The target is a MmcQ/YjbR family DNA-binding protein from Listeria: MNYEQTLQEKVALCLTLQGAKETFPFDNKMHALTIGGKIFALIHMYHGDLFVSVKCQPEKIDQLRDEYQSIIPGYHLNKKHWITLVINEKYDVEPKIEMALIQNSYQLIFDKLPKKAQYTVKFSTND

The starting binder is a nanobody, numbered sequentially along its chain: QVQLVESGGGSVQAGGSLRLSCAASGSISNLVLVGWFRQAPGKEREGVAALGTSSGITYYADSVKGRFTVSLDNAKNTVYLQMNSLKPEDTALYYCAAFRLRRGGGGSTKGRPYWGQGTQVTVSA

The two are predicted to dock like this:
Amino acid sequence: MNYEQTLQEKVALCLTLQGAKETFPFDNKMHALTIGGKIFALIHMYHGDLFVSVKCQPEKIDQLRDEYQSIIPGYHLNKKHWITLVINEKYDVEPKIEMALIQNSYQLIFDKLPKKAQYTVKFSTND
Amino acid sequence: QVQLVESGGGSVQAGGSLRLSCAASGSISNLVLVGWFRQAPGKEREGVAALGTSSGITYYADSVKGRFTVSLDNAKNTVYLQMNSLKPEDTALYYCAAFRLRRGGGGSTKGRPYWGQGTQVTVSA
């Protein structure tokens, strides 16, 4: 697996979502994907694995972790509200589920934005 | 250094099909994702479908899942969007966009895909 190329693919996928921006609030290796200044995905390498952390409804986290060995509690984030997809040679999350989790995180963050920020996100360009 | 040219748009009745093409040229060897976007008058540009160029993994918006298919012809450097069971709400200007592998760390907040100029799709009731 080419981890740098896979990382860039996941970043690009997040950037297809309306108003998404890539930022580096911690260091240049931690890719924070934001809307309205709020993170909906955090993407980085950790000990040789690719980590993709996304927000999730607390009531769904236990079931996801039971079903997928590659899903763990959020790293660096509130574990009640965040999960991490651990991408390596044993990755077990299907692409459709992965995309659904990313989209779900986007929606959860969007729904909590102030109305002005929601408007700005809806009418921003994906430049 | 990447040029994208869309084609295949047109007018069709609801239930019909169209196939869009996005021909890529220039420095294309390190693209990581190519996606299709659309924008209807007075609405936001939205992602429709995307394809990981090395992984072959395809991604779809819920509104088009099961109706649209994205594919790649490496020999022609062309990405296709097959659109079936078209609905009036699919009426939009369709763009392709390509994301390049960025080297040397990501200090920039202005990552920029390359965009085509778009092709119009109109679906009448």

The site centres on the target helix running from Gln5 to Thr16, with the target's Pro95 and Met99 alongside. In the binder's CDR3 loop, Phe99 lies against target Ala12, Leu15 and Thr16, and Arg102 forms a salt bridge with target Glu22. From CDR2, Ser55 and Tyr59 hydrogen-bond to target Glu9. All structures and outcomes here are computed predictions, untested by experiment. Each variant makes swaps in the template, the best binder so far.

The first variant puts leucine in place of Phe99 and arginine in place of Gly106, both in CDR3, and ranks far lower. The model finds no reliable placement for it, so its contacts cannot be read. Phe99 has more of the interface to lose than Gly106, which only grazes target Phe24, but this pair cannot separate their effects.

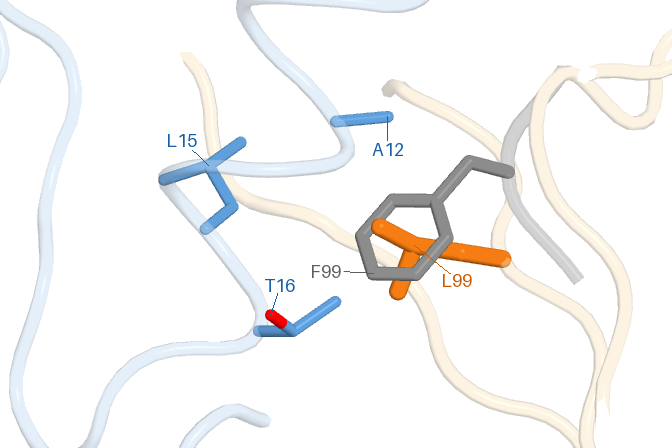
Leucine in place of Phe99 near target Ala12, Leu15 and Thr16, with the old side chain gray, the new one orange and target residues blue. Here and below, any dashes link polar atoms that lie close in one sampled model; the text goes by what most predictions agree on, which may be fewer bonds.

With arginine in place of Ser54 and tryptophan in place of Tyr59, both in CDR2, computed binding goes down. Arginine keeps serine's hydrogen bond to target Gln5. Tryptophan still covers target Leu13 and Met99 and reaches Leu17, but exchanges the bond to Glu9 for one to Gln103, possibly a poor trade.

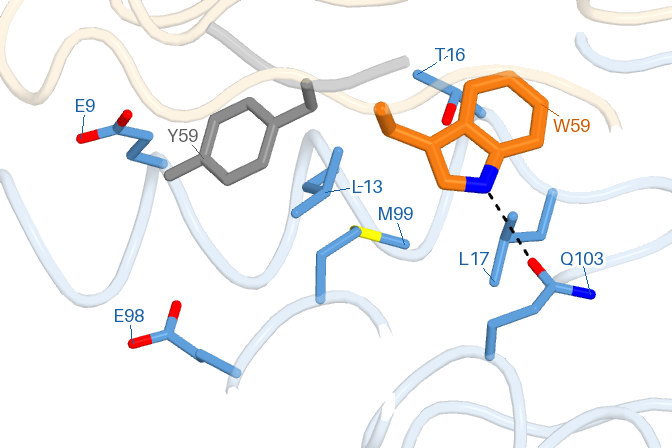
Tryptophan in place of Tyr59, with target Glu9, Leu13, Leu17, Met99 and Gln103.

Tyrosine in place of Gly106 leaves the ranking essentially unchanged. The ring rests on target Asn28, whereas glycine only brushes Phe24. This part of CDR3 seems to have room for bulk without profiting from it, and the template stays.

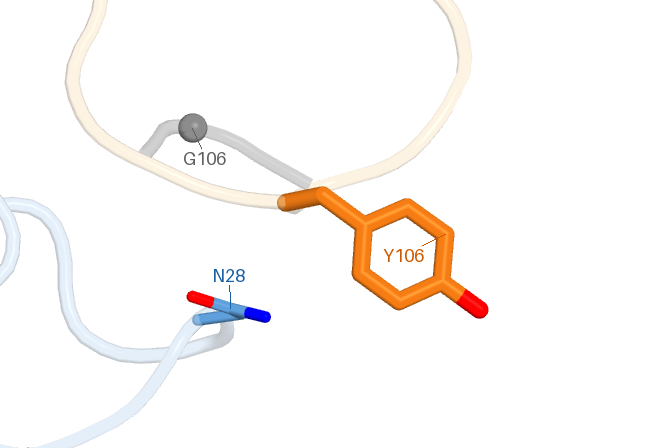
Tyrosine in place of Gly106 beside target Asn28, with the old binder laid onto the new pose.

Leucine in place of Phe99, now alone, makes the design far less likely to bind, by the model. Again no dependable pose emerges, so this swap suffices to unsettle the complex. Leucine is hydrophobic too, but probably cannot cover target Ala12, Leu15 and Thr16 as a broad, flat ring does.

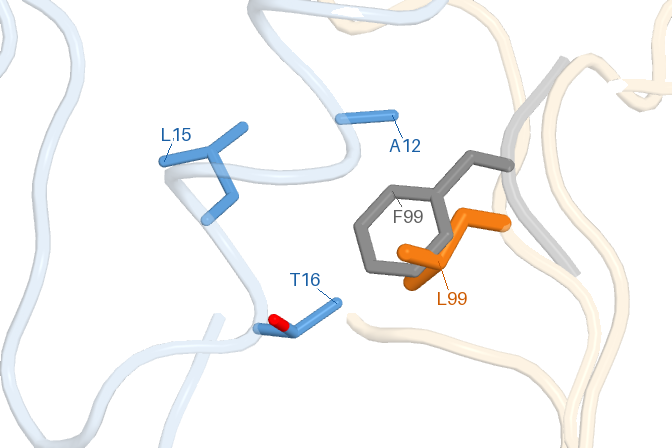
Leucine in place of Phe99, with target Ala12, Leu15 and Thr16.

Combining phenylalanine in place of Val32, in CDR1, with tryptophan in place of Tyr59 sends computed binding sharply down. The pose is too uncertain to interpret. Val32 sits against target Gln8, where a ring might be crowded, but the loss of Tyr59's hydroxyl may also matter.

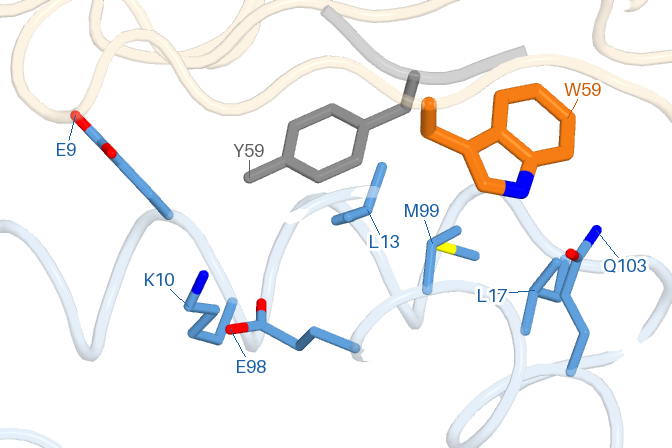
Tryptophan in place of Tyr59, with target Glu9, Lys10, Leu13 and Met99.

Serine in place of Ile57, in CDR2, ranks higher and becomes the template. Serine still touches target Pro95, and the binder's Tyr59 now reaches that proline too. The smaller side chain may let the neighbouring ring settle closer.

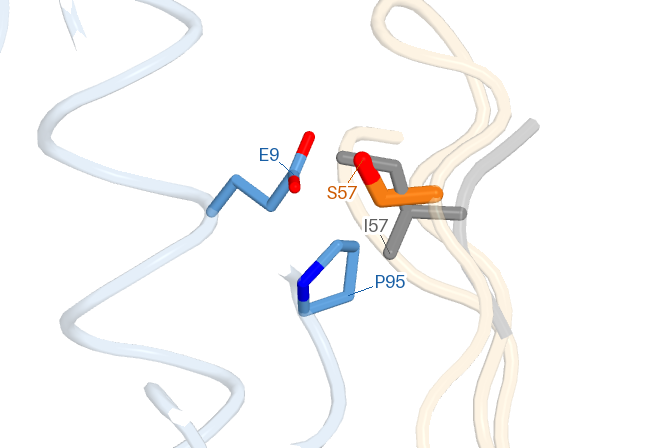
Serine in place of Ile57, with target Glu9 and Pro95.

A CDR3 variant with lysine in place of Arg103 and proline in place of Gly105 is expected to be a weaker binder. Neither side chain at 103 holds a lasting contact. Proline leans on target Asn28, which glycine only skims, but the binder's Arg102 loses its backbone hydrogen bond to target Gln8. Proline's rigidity may distort the loop.

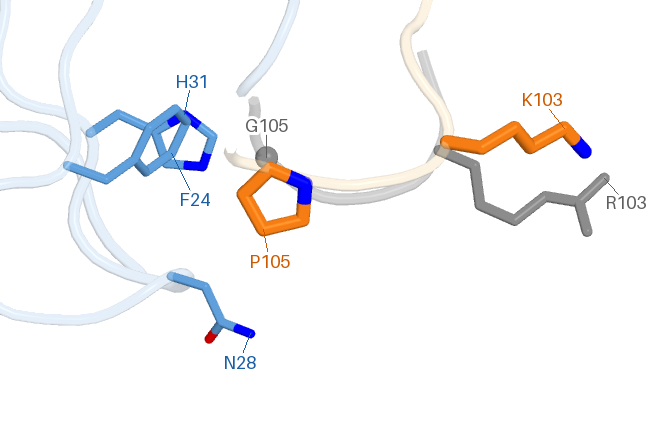
Proline in place of Gly105 and lysine in place of Arg103, with target Phe24, Asn28 and His31.

With methionine in place of Phe99 and tyrosine in place of Gly111, also in CDR3, the modelled interface deteriorates greatly. Methionine keeps only target Ala12, while the tyrosine, far more engaged than glycine, bonds to target Gln8 and spreads over Val11, Ala12 and Leu15. The binder shifts, pulling its Ser57 off target Pro95 and breaking the bond from its Tyr59 to target Glu9. The new contacts apparently do not repay those displaced.

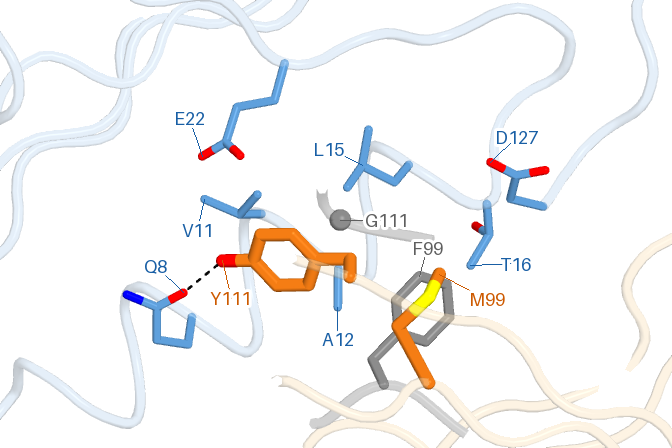
Tyrosine in place of Gly111 and methionine in place of Phe99, with target Gln8, Val11, Ala12, Leu15 and Thr16.

Tryptophan in place of Tyr59, paired with arginine in place of Gly105, ranks lower. Arginine meets target Asn28. Tryptophan preserves the packing on target Leu13, Pro95 and Met99 but lacks tyrosine's hydrogen bonds to Glu9 and Lys10. That suggests the hydroxyl matters, although this swap is never tested alone.

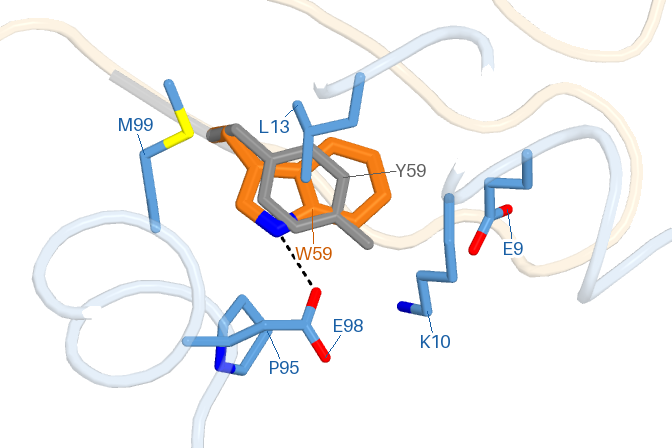
Tryptophan in place of Tyr59, with target Glu9, Lys10, Leu13, Pro95 and Met99.

With arginine in place of Ser57 and lysine in place of Arg112, in CDR3, computed binding goes up, and both swaps enter the template. Arg57 retains target Pro95 and reaches further, lying along Glu94, bonding to the Val93 backbone and forming a salt bridge with Glu98, despite the like charge of nearby Lys10. The binder's Lys112 simply repeats arginine's contacts with target Asp127, so position 57 is the likelier source of the gain.

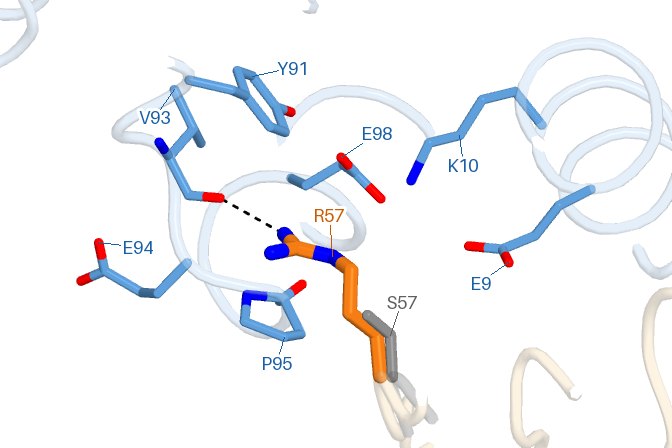
Arginine in place of Ser57, with target Lys10, Val93, Glu94, Pro95 and Glu98.

Alanine in place of Val32 and tyrosine in place of Phe99 improve the modelled interface, and both are carried forward. Tyrosine covers the same target patch as phenylalanine, while alanine keeps target Gln8 and withdraws from Glu9. That glutamate gains hydrogen bonds from the backbone of the binder's Thr53 and Ser54. Trimming position 32 may make room for this, though neither swap is isolated.

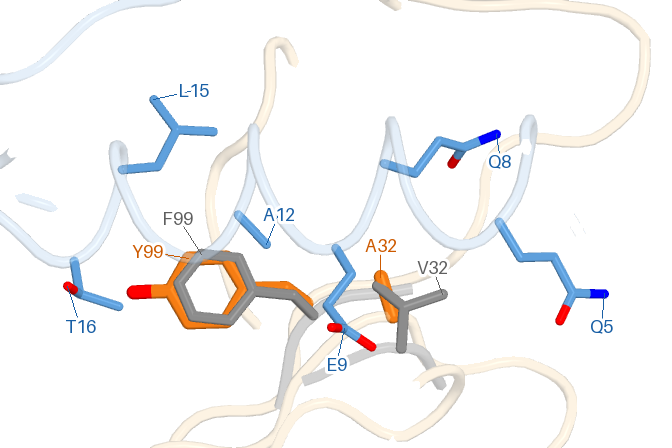
Tyrosine in place of Phe99 and alanine in place of Val32, with target Gln8, Glu9, Ala12, Leu15 and Thr16.

Arginine in place of Ser54, with serine in place of Arg57, gives a design less likely to bind, by the model. Arg54 bonds to target Gln5 but gives up serine's bonds to Thr6 and Glu9, and the binder's Thr53 and Ser55 lose their backbone bonds to that glutamate. Ser57 is too short to reach target Val93 or Glu98. Either loss could explain the decline.

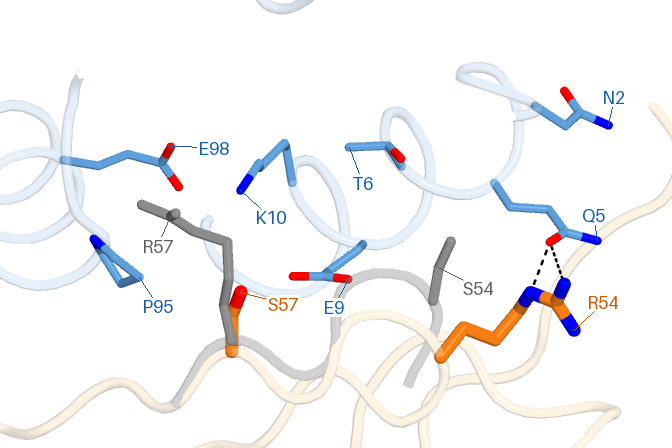
Serine in place of Arg57 and arginine in place of Ser54, with target Gln5, Thr6, Glu9, Pro95 and Glu98.

The variant with leucine in place of Tyr99 and threonine in place of Leu101 ranks lower. Both smaller CDR3 residues nearly lose touch with the helix: Leu99 only grazes target Thr16, and Thr101 leaves target Gln5 and just brushes Gln8. The binder moves, and its framework Phe37 comes off target Thr16, suggesting that this packing helps set the pose.

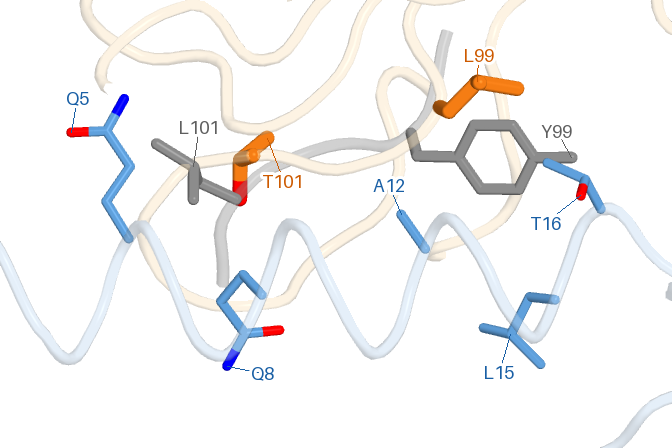
Leucine in place of Tyr99 and threonine in place of Leu101, with target Gln5, Gln8, Ala12, Leu15 and Thr16.

With histidine in place of Thr53, in CDR2, and leucine in place of Tyr99, computed binding falls steeply. Histidine hardly reaches target Gln5, and the backbone bonds from binder positions 53 to 55 to target Glu9 disappear. Leucine again makes scant contact with the helix. A new salt bridge from the binder's Arg100 to target Glu22 evidently cannot compensate.

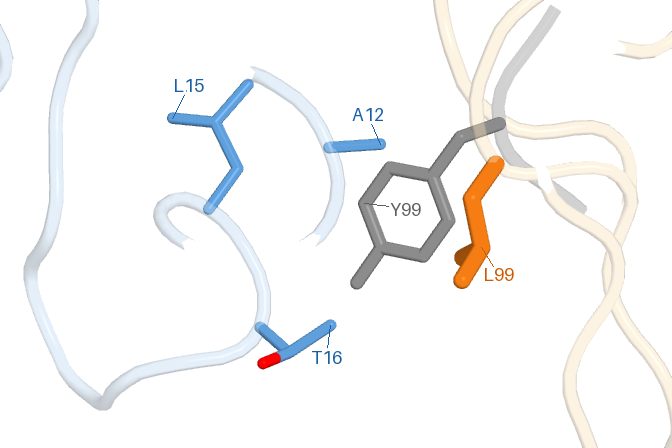
Leucine in place of Tyr99, with target Ala12, Leu15 and Thr16.

Isoleucine in place of Leu33, in CDR1, together with tryptophan in place of Ser55, is expected to give a much weaker binder. Isoleucine retains target Ala12 and Leu13 and adds Glu9. Tryptophan abandons serine's hydrogen bonds to that glutamate and lies against target Met1, Ile87 and Tyr91, while the binder's Lys112 loses target Asp127. The lost polar bonds seem the likelier cause.

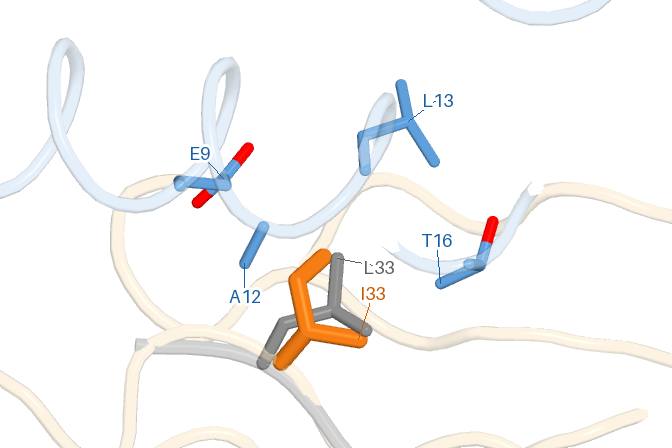
Isoleucine in place of Leu33, with target Glu9, Ala12, Leu13 and Thr16.

A variant with asparagine in place of Gly52, in CDR2, and tryptophan in place of Tyr99 ranks far lower. Tryptophan touches the same target residues as tyrosine, so its contacts do not explain the drop. Asparagine presses on target Glu9, which glycine scarcely meets, and the binder's Thr53 loses its backbone bond there. Crowding is plausible, but the larger ring may share the blame.

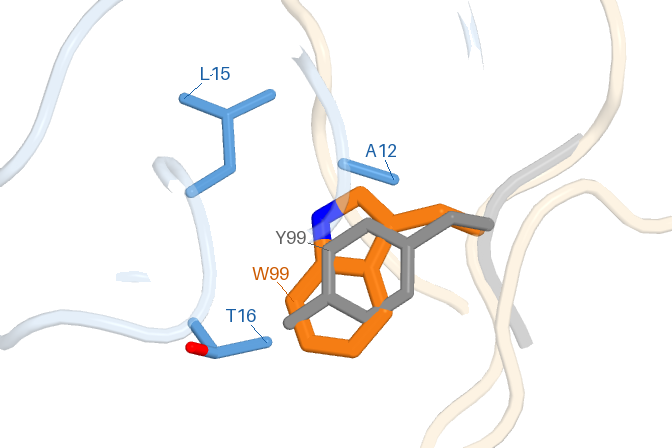
Tryptophan in place of Tyr99, with target Ala12, Leu15 and Thr16.

The best design carries Ala32, Arg57, Tyr99 and Lys112, ranks far above the start and has a confidently predicted interface: QVQLVESGGGSVQAGGSLRLSCAASGSISNLALVGWFRQAPGKEREGVAALGTSSGRTYYADSVKGRFTVSLDNAKNTVYLQMNSLKPEDTALYYCAAYRLRRGGGGSTKGKPYWGQGTQVTVSA

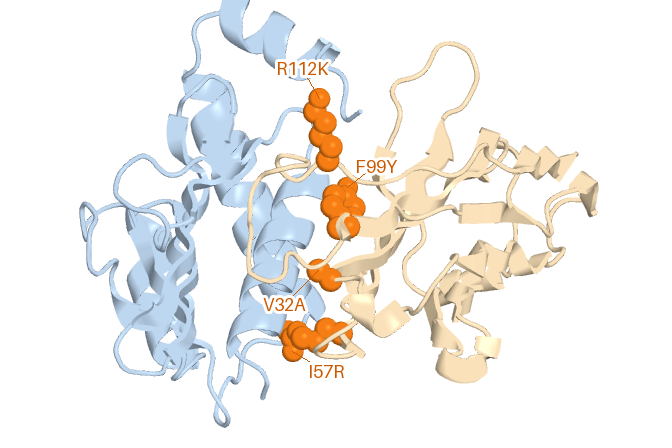
The whole final complex, with the target pale blue, the binder pale orange and side chains that differ from the start as orange spheres.

Against this target, the predictions favor phenylalanine or tyrosine at binder position 99, covering target Ala12, Leu15 and Thr16. They also favor small residues from Gly52 to Ser55, where the CDR2 backbone and the Ser55 hydroxyl can hydrogen-bond to target Glu9, perhaps helped by alanine at binder position 32. Arginine at 57 suits the acidic edge around target Glu94 and Glu98, and tyrosine at 59 combines hydrogen bonding with packing on target Leu13, Pro95 and Met99.

The clearest swap to avoid is leucine at 99, which lowers computed binding sharply by itself. Paired swaps argue less firmly against methionine or tryptophan at 99, tryptophan at 59, and added bulk at 32 or from 52 to 55. Extra contact with target Asn28 brings no predicted gain in these variants, and new packing elsewhere appears not to repay a looser hold on the helix around target Glu9.